The binder covered a surface of phosphoglycerate mutase from Cytophagales made mostly of loops, where a cluster of basic side chains and histidines lay beside tyrosine, amide and acidic groups. The binder was a nanobody, numbered here sequentially along its chain. All structures were modelled, so every effect on binding should be read as a prediction, not a measurement.

Target sequence: MGRYLLLFVLIVTGYLNLDARQSGKEKISRELATVQAGTTTVYVVRHAEKDTRNSNDQDPELTDAGRKRALALKAYLEDVKVDAFFSTPYKRNQQTITPLAQGRPIQFYESHAYTLLRDKILAEYKGKTVVVVGHSNTVLPIIEAFGAKKPISEITDSDYDNIFKLTVSPKGKARVEAHKFGAPMAATSRL

Starting nanobody: EVQLLESGGGLVQPGGSLRLSCAASGRDFDRYTMGWFRQAPGKGREFVATIEPVEFDTYYGDSVKGRFTISRDNSKNTAYLQMNSLRAEDTAVYYCAAKLSYTPTSLVNGDADYWGQGTQVTVSS

In silico complex, binder last:
Amino acid sequence: MGRYLLLFVLIVTGYLNLDARQSGKEKISRELATVQAGTTTVYVVRHAEKDTRNSNDQDPELTDAGRKRALALKAYLEDVKVDAFFSTPYKRNQQTITPLAQGRPIQFYESHAYTLLRDKILAEYKGKTVVVVGHSNTVLPIIEAFGAKKPISEITDSDYDNIFKLTVSPKGKARVEAHKFGAPMAATSRL
Amino acid sequence: EVQLLESGGGLVQPGGSLRLSCAASGRDFDRYTMGWFRQAPGKGREFVATIEPVEFDTYYGDSVKGRFTISRDNSKNTAYLQMNSLRAEDTAVYYCAAKLSYTPTSLVNGDADYWGQGTQVTVSS
Repeated sequence: MGRYLLLFVLIVTGYLNLDARQSGKEKISRELATVQAGTTTVYVVRHAEKDTRNSNDQDPELTDAGRKRALALKAYLEDVKVDAFFSTPYKRNQQTITPLAQGRPIQFYESHAYTLLRDKILAEYKGKTVVVVGHSNTVLPIIEAFGAKKPISEITDSDYDNIFKLTVSPKGKARVEAHKFGAPMAATSRL
Repeated sequence: EVQLLESGGGLVQPGGSLRLSCAASGRDFDRYTMGWFRQAPGKGREFVATIEPVEFDTYYGDSVKGRFTISRDNSKNTAYLQMNSLRAEDTAVYYCAAKLSYTPTSLVNGDADYWGQGTQVTVSS
């Protein structure tokens, strides 16, 4: 019993690691790699808390809370290999993703050009993972442009803690998962 | 090509209210920053208000803060200026403006891509 358990664990471990030994499991390993390589992952998030204290500032930066939320975004995606970063050219949007990007390029997109953004991601980042920073009125339209159903009805001006994981199969089927990150906004929707 | 058509101007007593509308023709209204400017006789053009396409963030000239409200309805391709507590110094031709910009910079300075024909607002007792 113990010898077969050890051999079973080693076989399963080697099988899952997809090593180069070319075992009798090579067909299954190729099929798994093909499925994984074809799925495109898009994280969509609103910019973090913006500083509204100066009503004349047309491009406000993040608050202290917003800077902490940018660090929370980095922590949330720390174990995710991100291949590209997309932001509108607003300071708050760039600052939300800057800690995560760690000096890697941030690509700009036009806030309401949803189909152009989708087409660029699916053409250039097929099978890869990207992060998109949008605005409260653009995050859900971006998700819909990929063909996924809106996961929630709206993102209000006070909502900064949503992150959406959008996955697109090789055939173009889109799904979305809604998650929370960083400090909670409290359950104001009940009030 | 975008065409802008203002309406809602007129004569009003001090302390009164008016609502201006700016109907935009063409596609992609939701991409534009919309704004209002005004020009009184013998004066330069003055920034009144802007509303951005993202989050509908609004900005006001100091002379109108607290009295005027800019808004937009993307389903109707229309921007609005609600003017309350009107004063004689608000008398001017009011112009709608639109700018396609990815940065929050230049409409305040009157660097618009499109202008309306203007509508007269007269505040007189």

In the starting design, the nanobody's CDR2 loop faced target R46, K50, R92 and H135. CDR1 lay against target E110 and H112, while CDR3 reached target Q58, P89, Y90 and E110. Each variant was built from, and compared with, the best design so far, called the reference.

## Variant 1: P53R, E55V and Y59A

These replacements all fell in CDR2. E55 had formed salt bridges with target R46, K50 and R92 and hydrogen bonds with H47 and S136. The P53 backbone had bonded to target N137, and Y59 to the backbone of target Q58.

Predicted binding was greatly reduced, and no reliable pose emerged. Removing a carboxylate from the basic cluster was a plausible cause, although its effect could not be separated from the others.

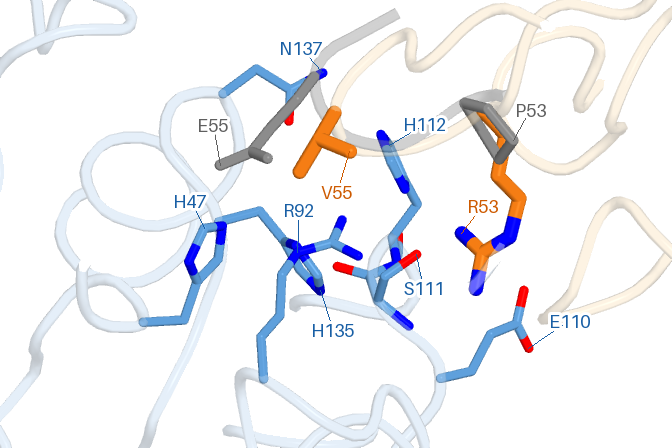
E55V and P53R are laid onto the reference pose near target H47, R92, H112 and H135, with old side chains gray, new ones orange and target residues blue. Dashes in these pictures mark polar contacts in a single prediction; the text goes by what most predictions agree on, which may be fewer bonds.

## Variant 2: E55D

E55D shortened the CDR2 acid that bridged target R46, K50 and R92, while preserving its charge.

Predicted binding was essentially unchanged, and the reference stayed. Aspartate kept the bridges to target R46 and R92, lost K50 and gained a hydrogen bond to H135. The site apparently accepted a carboxylate at either length.

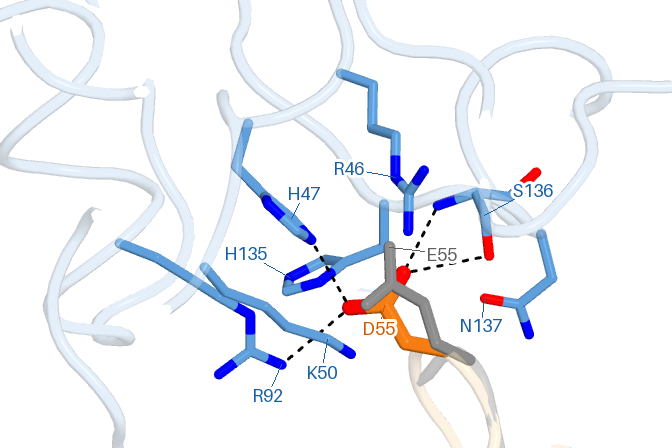
E55D is shown among target R46, H47, K50, R92 and H135.

## Variant 3: F56L, Y59K and P104K

In CDR2, F56 had only grazed target N137, and Y59 had bonded to target Q58. In CDR3, P104 had rested against target Q58, D59 and Y90.

The variant was far inferior by the score. The pose shifted, with K59 contacting target S55 and L56 still marginal. K104 formed a salt bridge with target D57 but approached the like charge of target K91. That repulsion and the lost proline packing may have contributed.

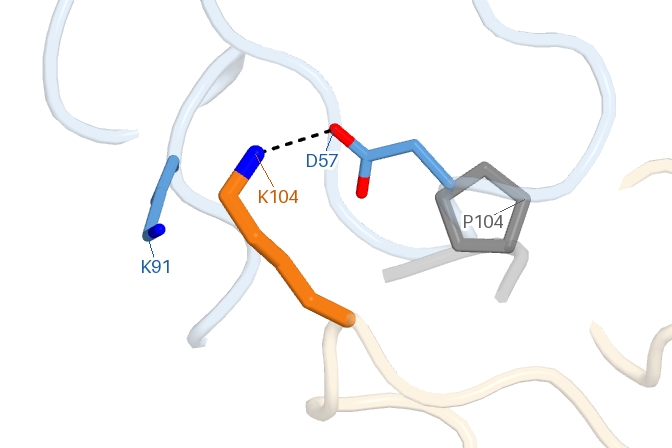
P104K is shown near target D57 and K91, with the old binder laid onto the new pose.

## Variant 4: S101A

S101A removed a hydroxyl from a CDR3 residue that had no persistent contact with the target.

The variant was level with the reference by the score and was not retained. Alanine merely brushed target E110, suggesting that neither small side chain contributed much in this setting.

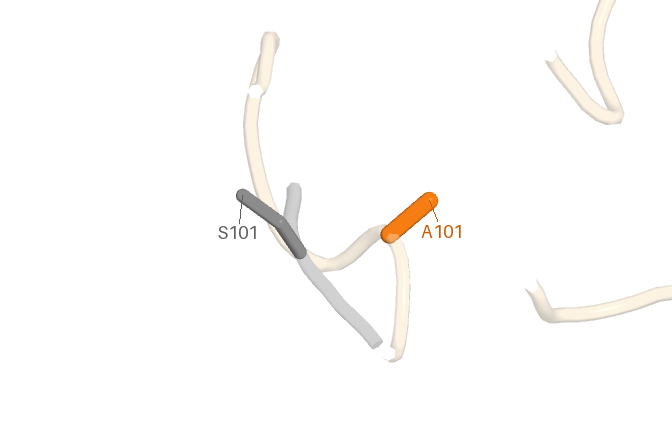
S101A is shown with no target residue near enough to draw.

## Variant 5: V54S

V54S placed a small polar side chain in CDR2, where valine had nestled against the rings of target Y90 and H135.

This replacement alone sharply reduced predicted binding and left the pose uncertain. Serine probably could not supply the nonpolar surface that valine offered those rings, and burying a hydroxyl without a partner is generally costly.

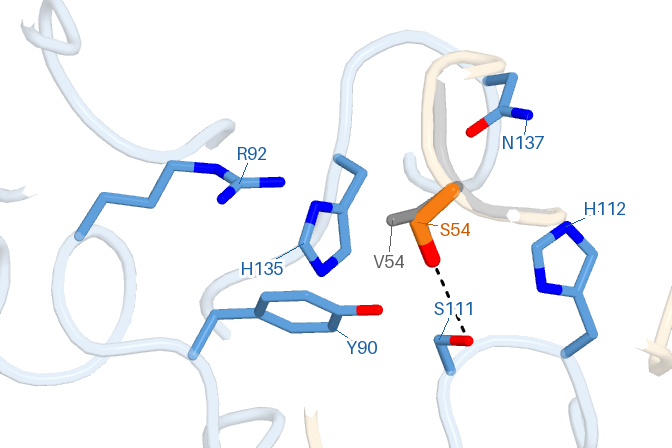
V54S is shown beside target Y90, H112 and H135.

## Variant 6: P53A, E55D and T103G

In CDR2, the P53 backbone had bonded to target N137, and E55 had engaged the basic cluster. T103 in CDR3 had made only glancing contact with target P89.

Predicted binding improved, and this variant became the reference. The A53 backbone bonded to both target H112 and N137, the G103 backbone bonded to target Y90, and D55 bridged target R46 and R92. Since E55D alone had been neutral, the gain likely involved the other replacements, perhaps by letting the loops settle into better backbone hydrogen bonding.

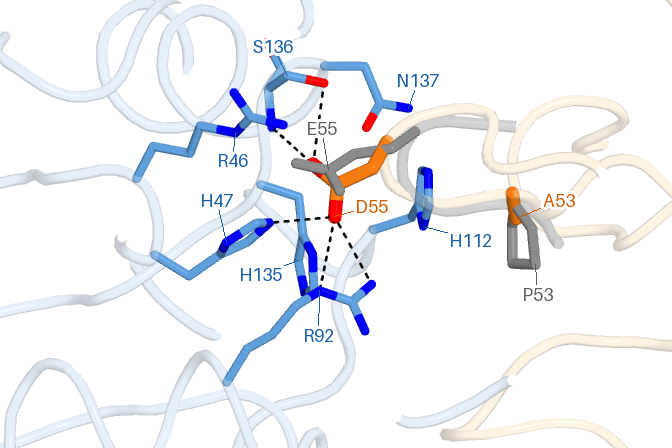
E55D and P53A are shown with target R46, R92, H112, H135 and N137.

## Variant 7: V54S, D55V and S106R

The CDR2 replacements removed both the valine against target Y90 and H135 and the acid paired with target R46 and R92. S106 in CDR3 had scarcely reached target Q58.

By the score, the result was far inferior, and the binder could not be placed reliably. V54S had been damaging by itself and might have sufficed here, so the separate cost of losing the acid remained unknown.

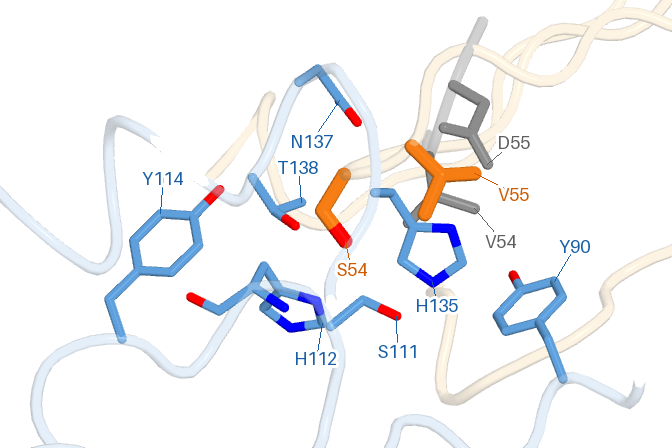
D55V and V54S are shown near target Y90, H112, H135 and N137.

## Variant 8: T105I

T105I introduced a larger, nonpolar side chain at a CDR3 position on the fringe of target Q58.

Predicted binding stayed about the same, and threonine was kept. Isoleucine remained just as peripheral, which probably explained the tolerance. A new salt bridge between binder E52 and target R92 brought no evident benefit.

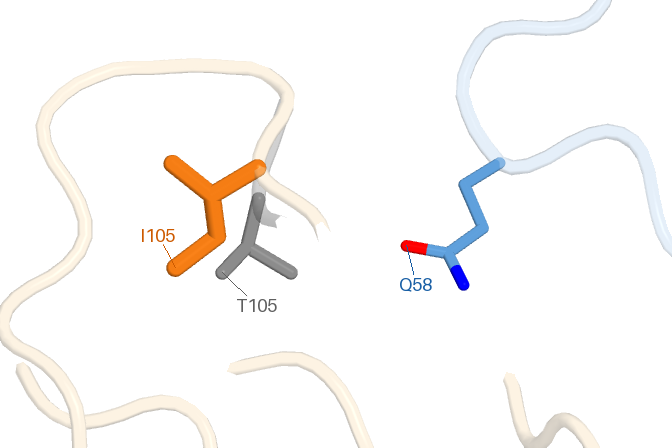
T105I is shown beside target Q58.

## Variant 9: D30E and L100R

D30 in CDR1 had lain against target H112 and bonded to it through the backbone. L100 in CDR3 had lacked a stable partner on the target.

The pair proved superior by the score and was carried forward. E30 preserved the H112 contacts, while R100 formed a salt bridge with target E110. Binder E52 and Y59 also gained hydrogen bonds to target Q58 and D57, respectively. The added charge pair offered a plausible explanation, but neither replacement was tested alone.

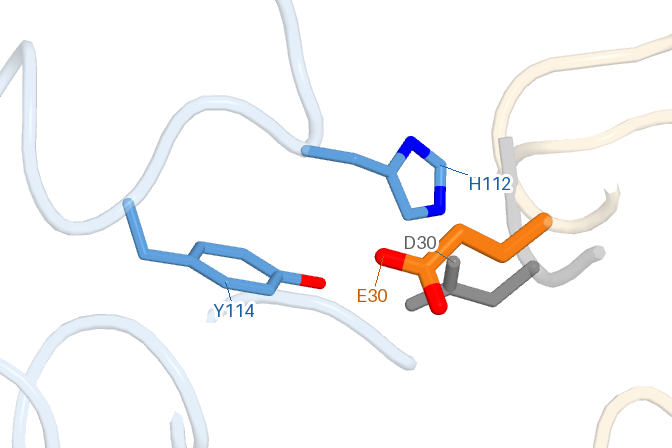
D30E is shown with target H112 and Y114.

## Variant 10: E52M and S106G

Both positions faced target Q58, which E52 in CDR2 had hydrogen-bonded and S106 in CDR3 had lightly touched.

With predicted binding effectively unchanged, the reference stood. M52 only skimmed target Q58 and Y90, and binder V108 lost its packing against Q58, but the G106 backbone bonded to that glutamine. The gains and losses may have cancelled.

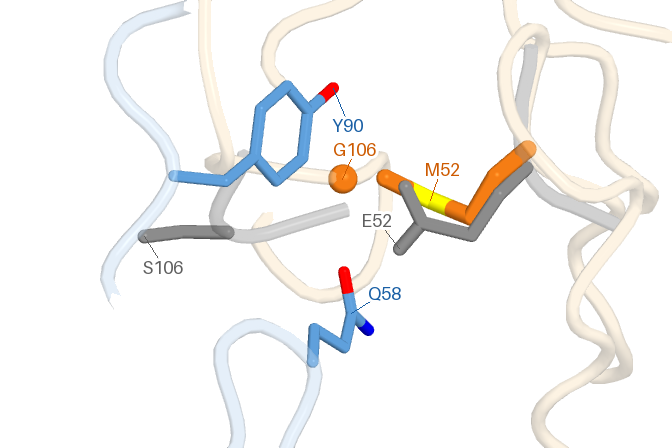
E52M and S106G are shown near target Q58 and Y90.

## Variant 11: E30P, V54L and Y59W

E30 in CDR1 had contacted target H112. In CDR2, V54 had fitted against target Y90 and H135, and Y59 had lain along target S55, D57 and Q58.

A large reduction in predicted binding followed. L54 reached additionally to target S111 and H112, and W59 stayed on the same target loop. However, P30 kept only the backbone bond to H112, and binder A53 lost its own bond there. Leucine may have crowded a site suited to valine, though proline or tryptophan could also have been responsible.

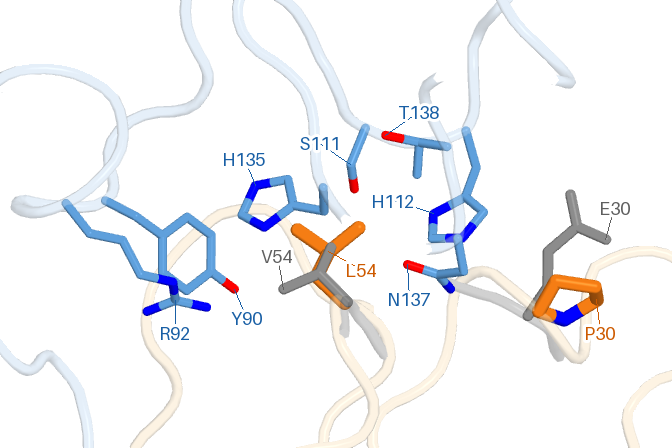
V54L and E30P are shown with target Y90, S111, H112 and H135.

## Variant 12: P104W and L107N

Within CDR3, P104 had sat against target D59 and Y90, and the L107 backbone had bonded to target Q58.

This variant was inferior by the score. W104 leaned on target P89 and made a backbone bond to Y90, while N107 had no lasting target contact. Binder Y59 also lost contacts with target S55 and D57. Together, the replacements may have disturbed the fit along this target loop.

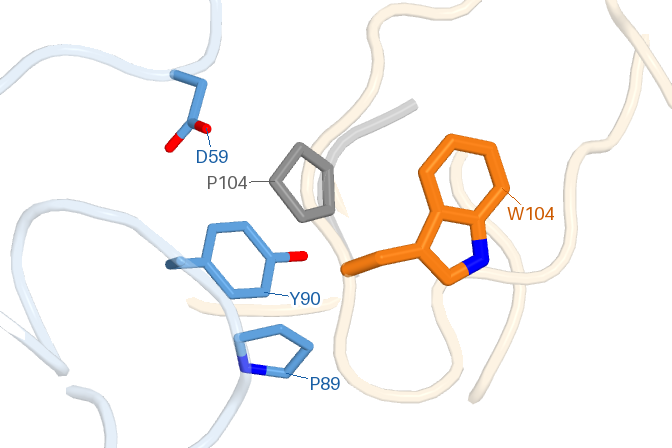
P104W is shown beside target D59, P89 and Y90.

## Variant 13: V54N and D57Y

In CDR2, V54 had supplied nonpolar contact with target Y90 and H135, and binder D57 had formed salt bridges with target K50 and R92.

Predicted binding was severely reduced, with no dependable pose to inspect. A polar residue at position 54 probably fitted poorly, as serine had, and tyrosine could not replace the negative charge. Their individual shares were unresolved.

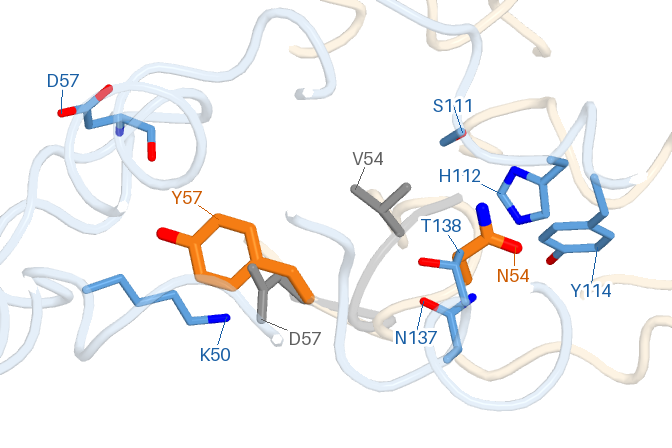
D57Y and V54N are laid onto the reference pose near target K50, D57, H112 and N137.

## Variant 14: V108S

V108S exchanged a CDR3 valine that had both packed against target Q58 and bonded to it through the backbone.

The variant was comparable by the score and was not adopted. Serine hydrogen-bonded to Q58, and binder K65 gained a bond to target N56, while binder E52 and Y59 lost contacts. Unlike the aromatic surroundings of binder position 54, this polar surface seemed to accept either valine or serine.

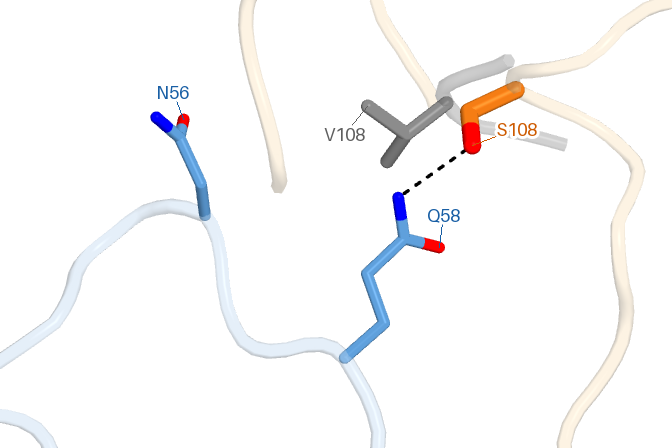
V108S is shown with target N56 and Q58.

## Variant 15: T33D

T33D added a negative charge in CDR1, where threonine had been in faint contact with target Q58.

Predicted binding was improved, and the replacement was kept. D33 itself made no consistent target contact. Binder T105 settled against target Q58 and binder K65 bonded to target N56, while binder E52 and Y59 lost contacts. Most of these shifts had also accompanied the neutral V108S, so the contacts did not explain the gain.

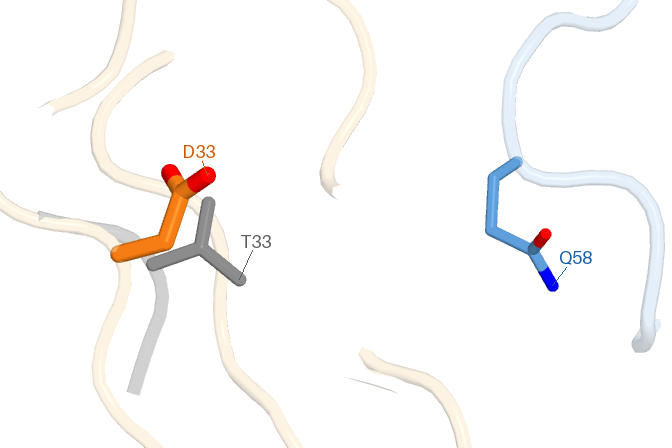
T33D is shown near target Q58.

## What the surface favored

Variant 15 was the best design overall, far superior to the start by the score and with a confidently modelled interface. It carried D30E, T33D, P53A, E55D, L100R and T103G.

Final nanobody: EVQLLESGGGLVQPGGSLRLSCAASGRDFERYDMGWFRQAPGKGREFVATIEAVDFDTYYGDSVKGRFTISRDNSKNTAYLQMNSLRAEDTAVYYCAAKRSYGPTSLVNGDADYWGQGTQVTVSS

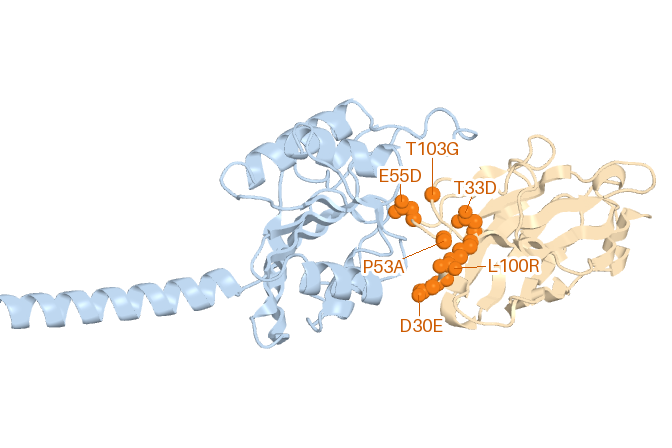
The final complex is shown with the target pale blue, the binder pale orange and side chains that differ from the start as orange spheres.

The predictions favored an interface centered on CDR2, with a compact nonpolar valine at position 54 against target Y90 and H135, and acids at positions 55 and 57 facing target R46, K50 and R92. Either glutamate or aspartate served at 55. Around this core, the best design had small residues at 53 and 103 making backbone hydrogen bonds, arginines at 31 and 100 paired with target E110, and proline at 104 against target Y90. Aspartate at 33 was also favored, for unclear reasons.

Binder positions 52, 105, 106 and 108, near target Q58, tolerated the replacements tried. The clearest thing to avoid was serine in place of V54. Predicted binding also fell whenever position 54 became leucine or asparagine, an acid at 55 or 57 was removed, Y59 was replaced, or P104 gave way to a large side chain, although each of these was seen only in combination with other replacements.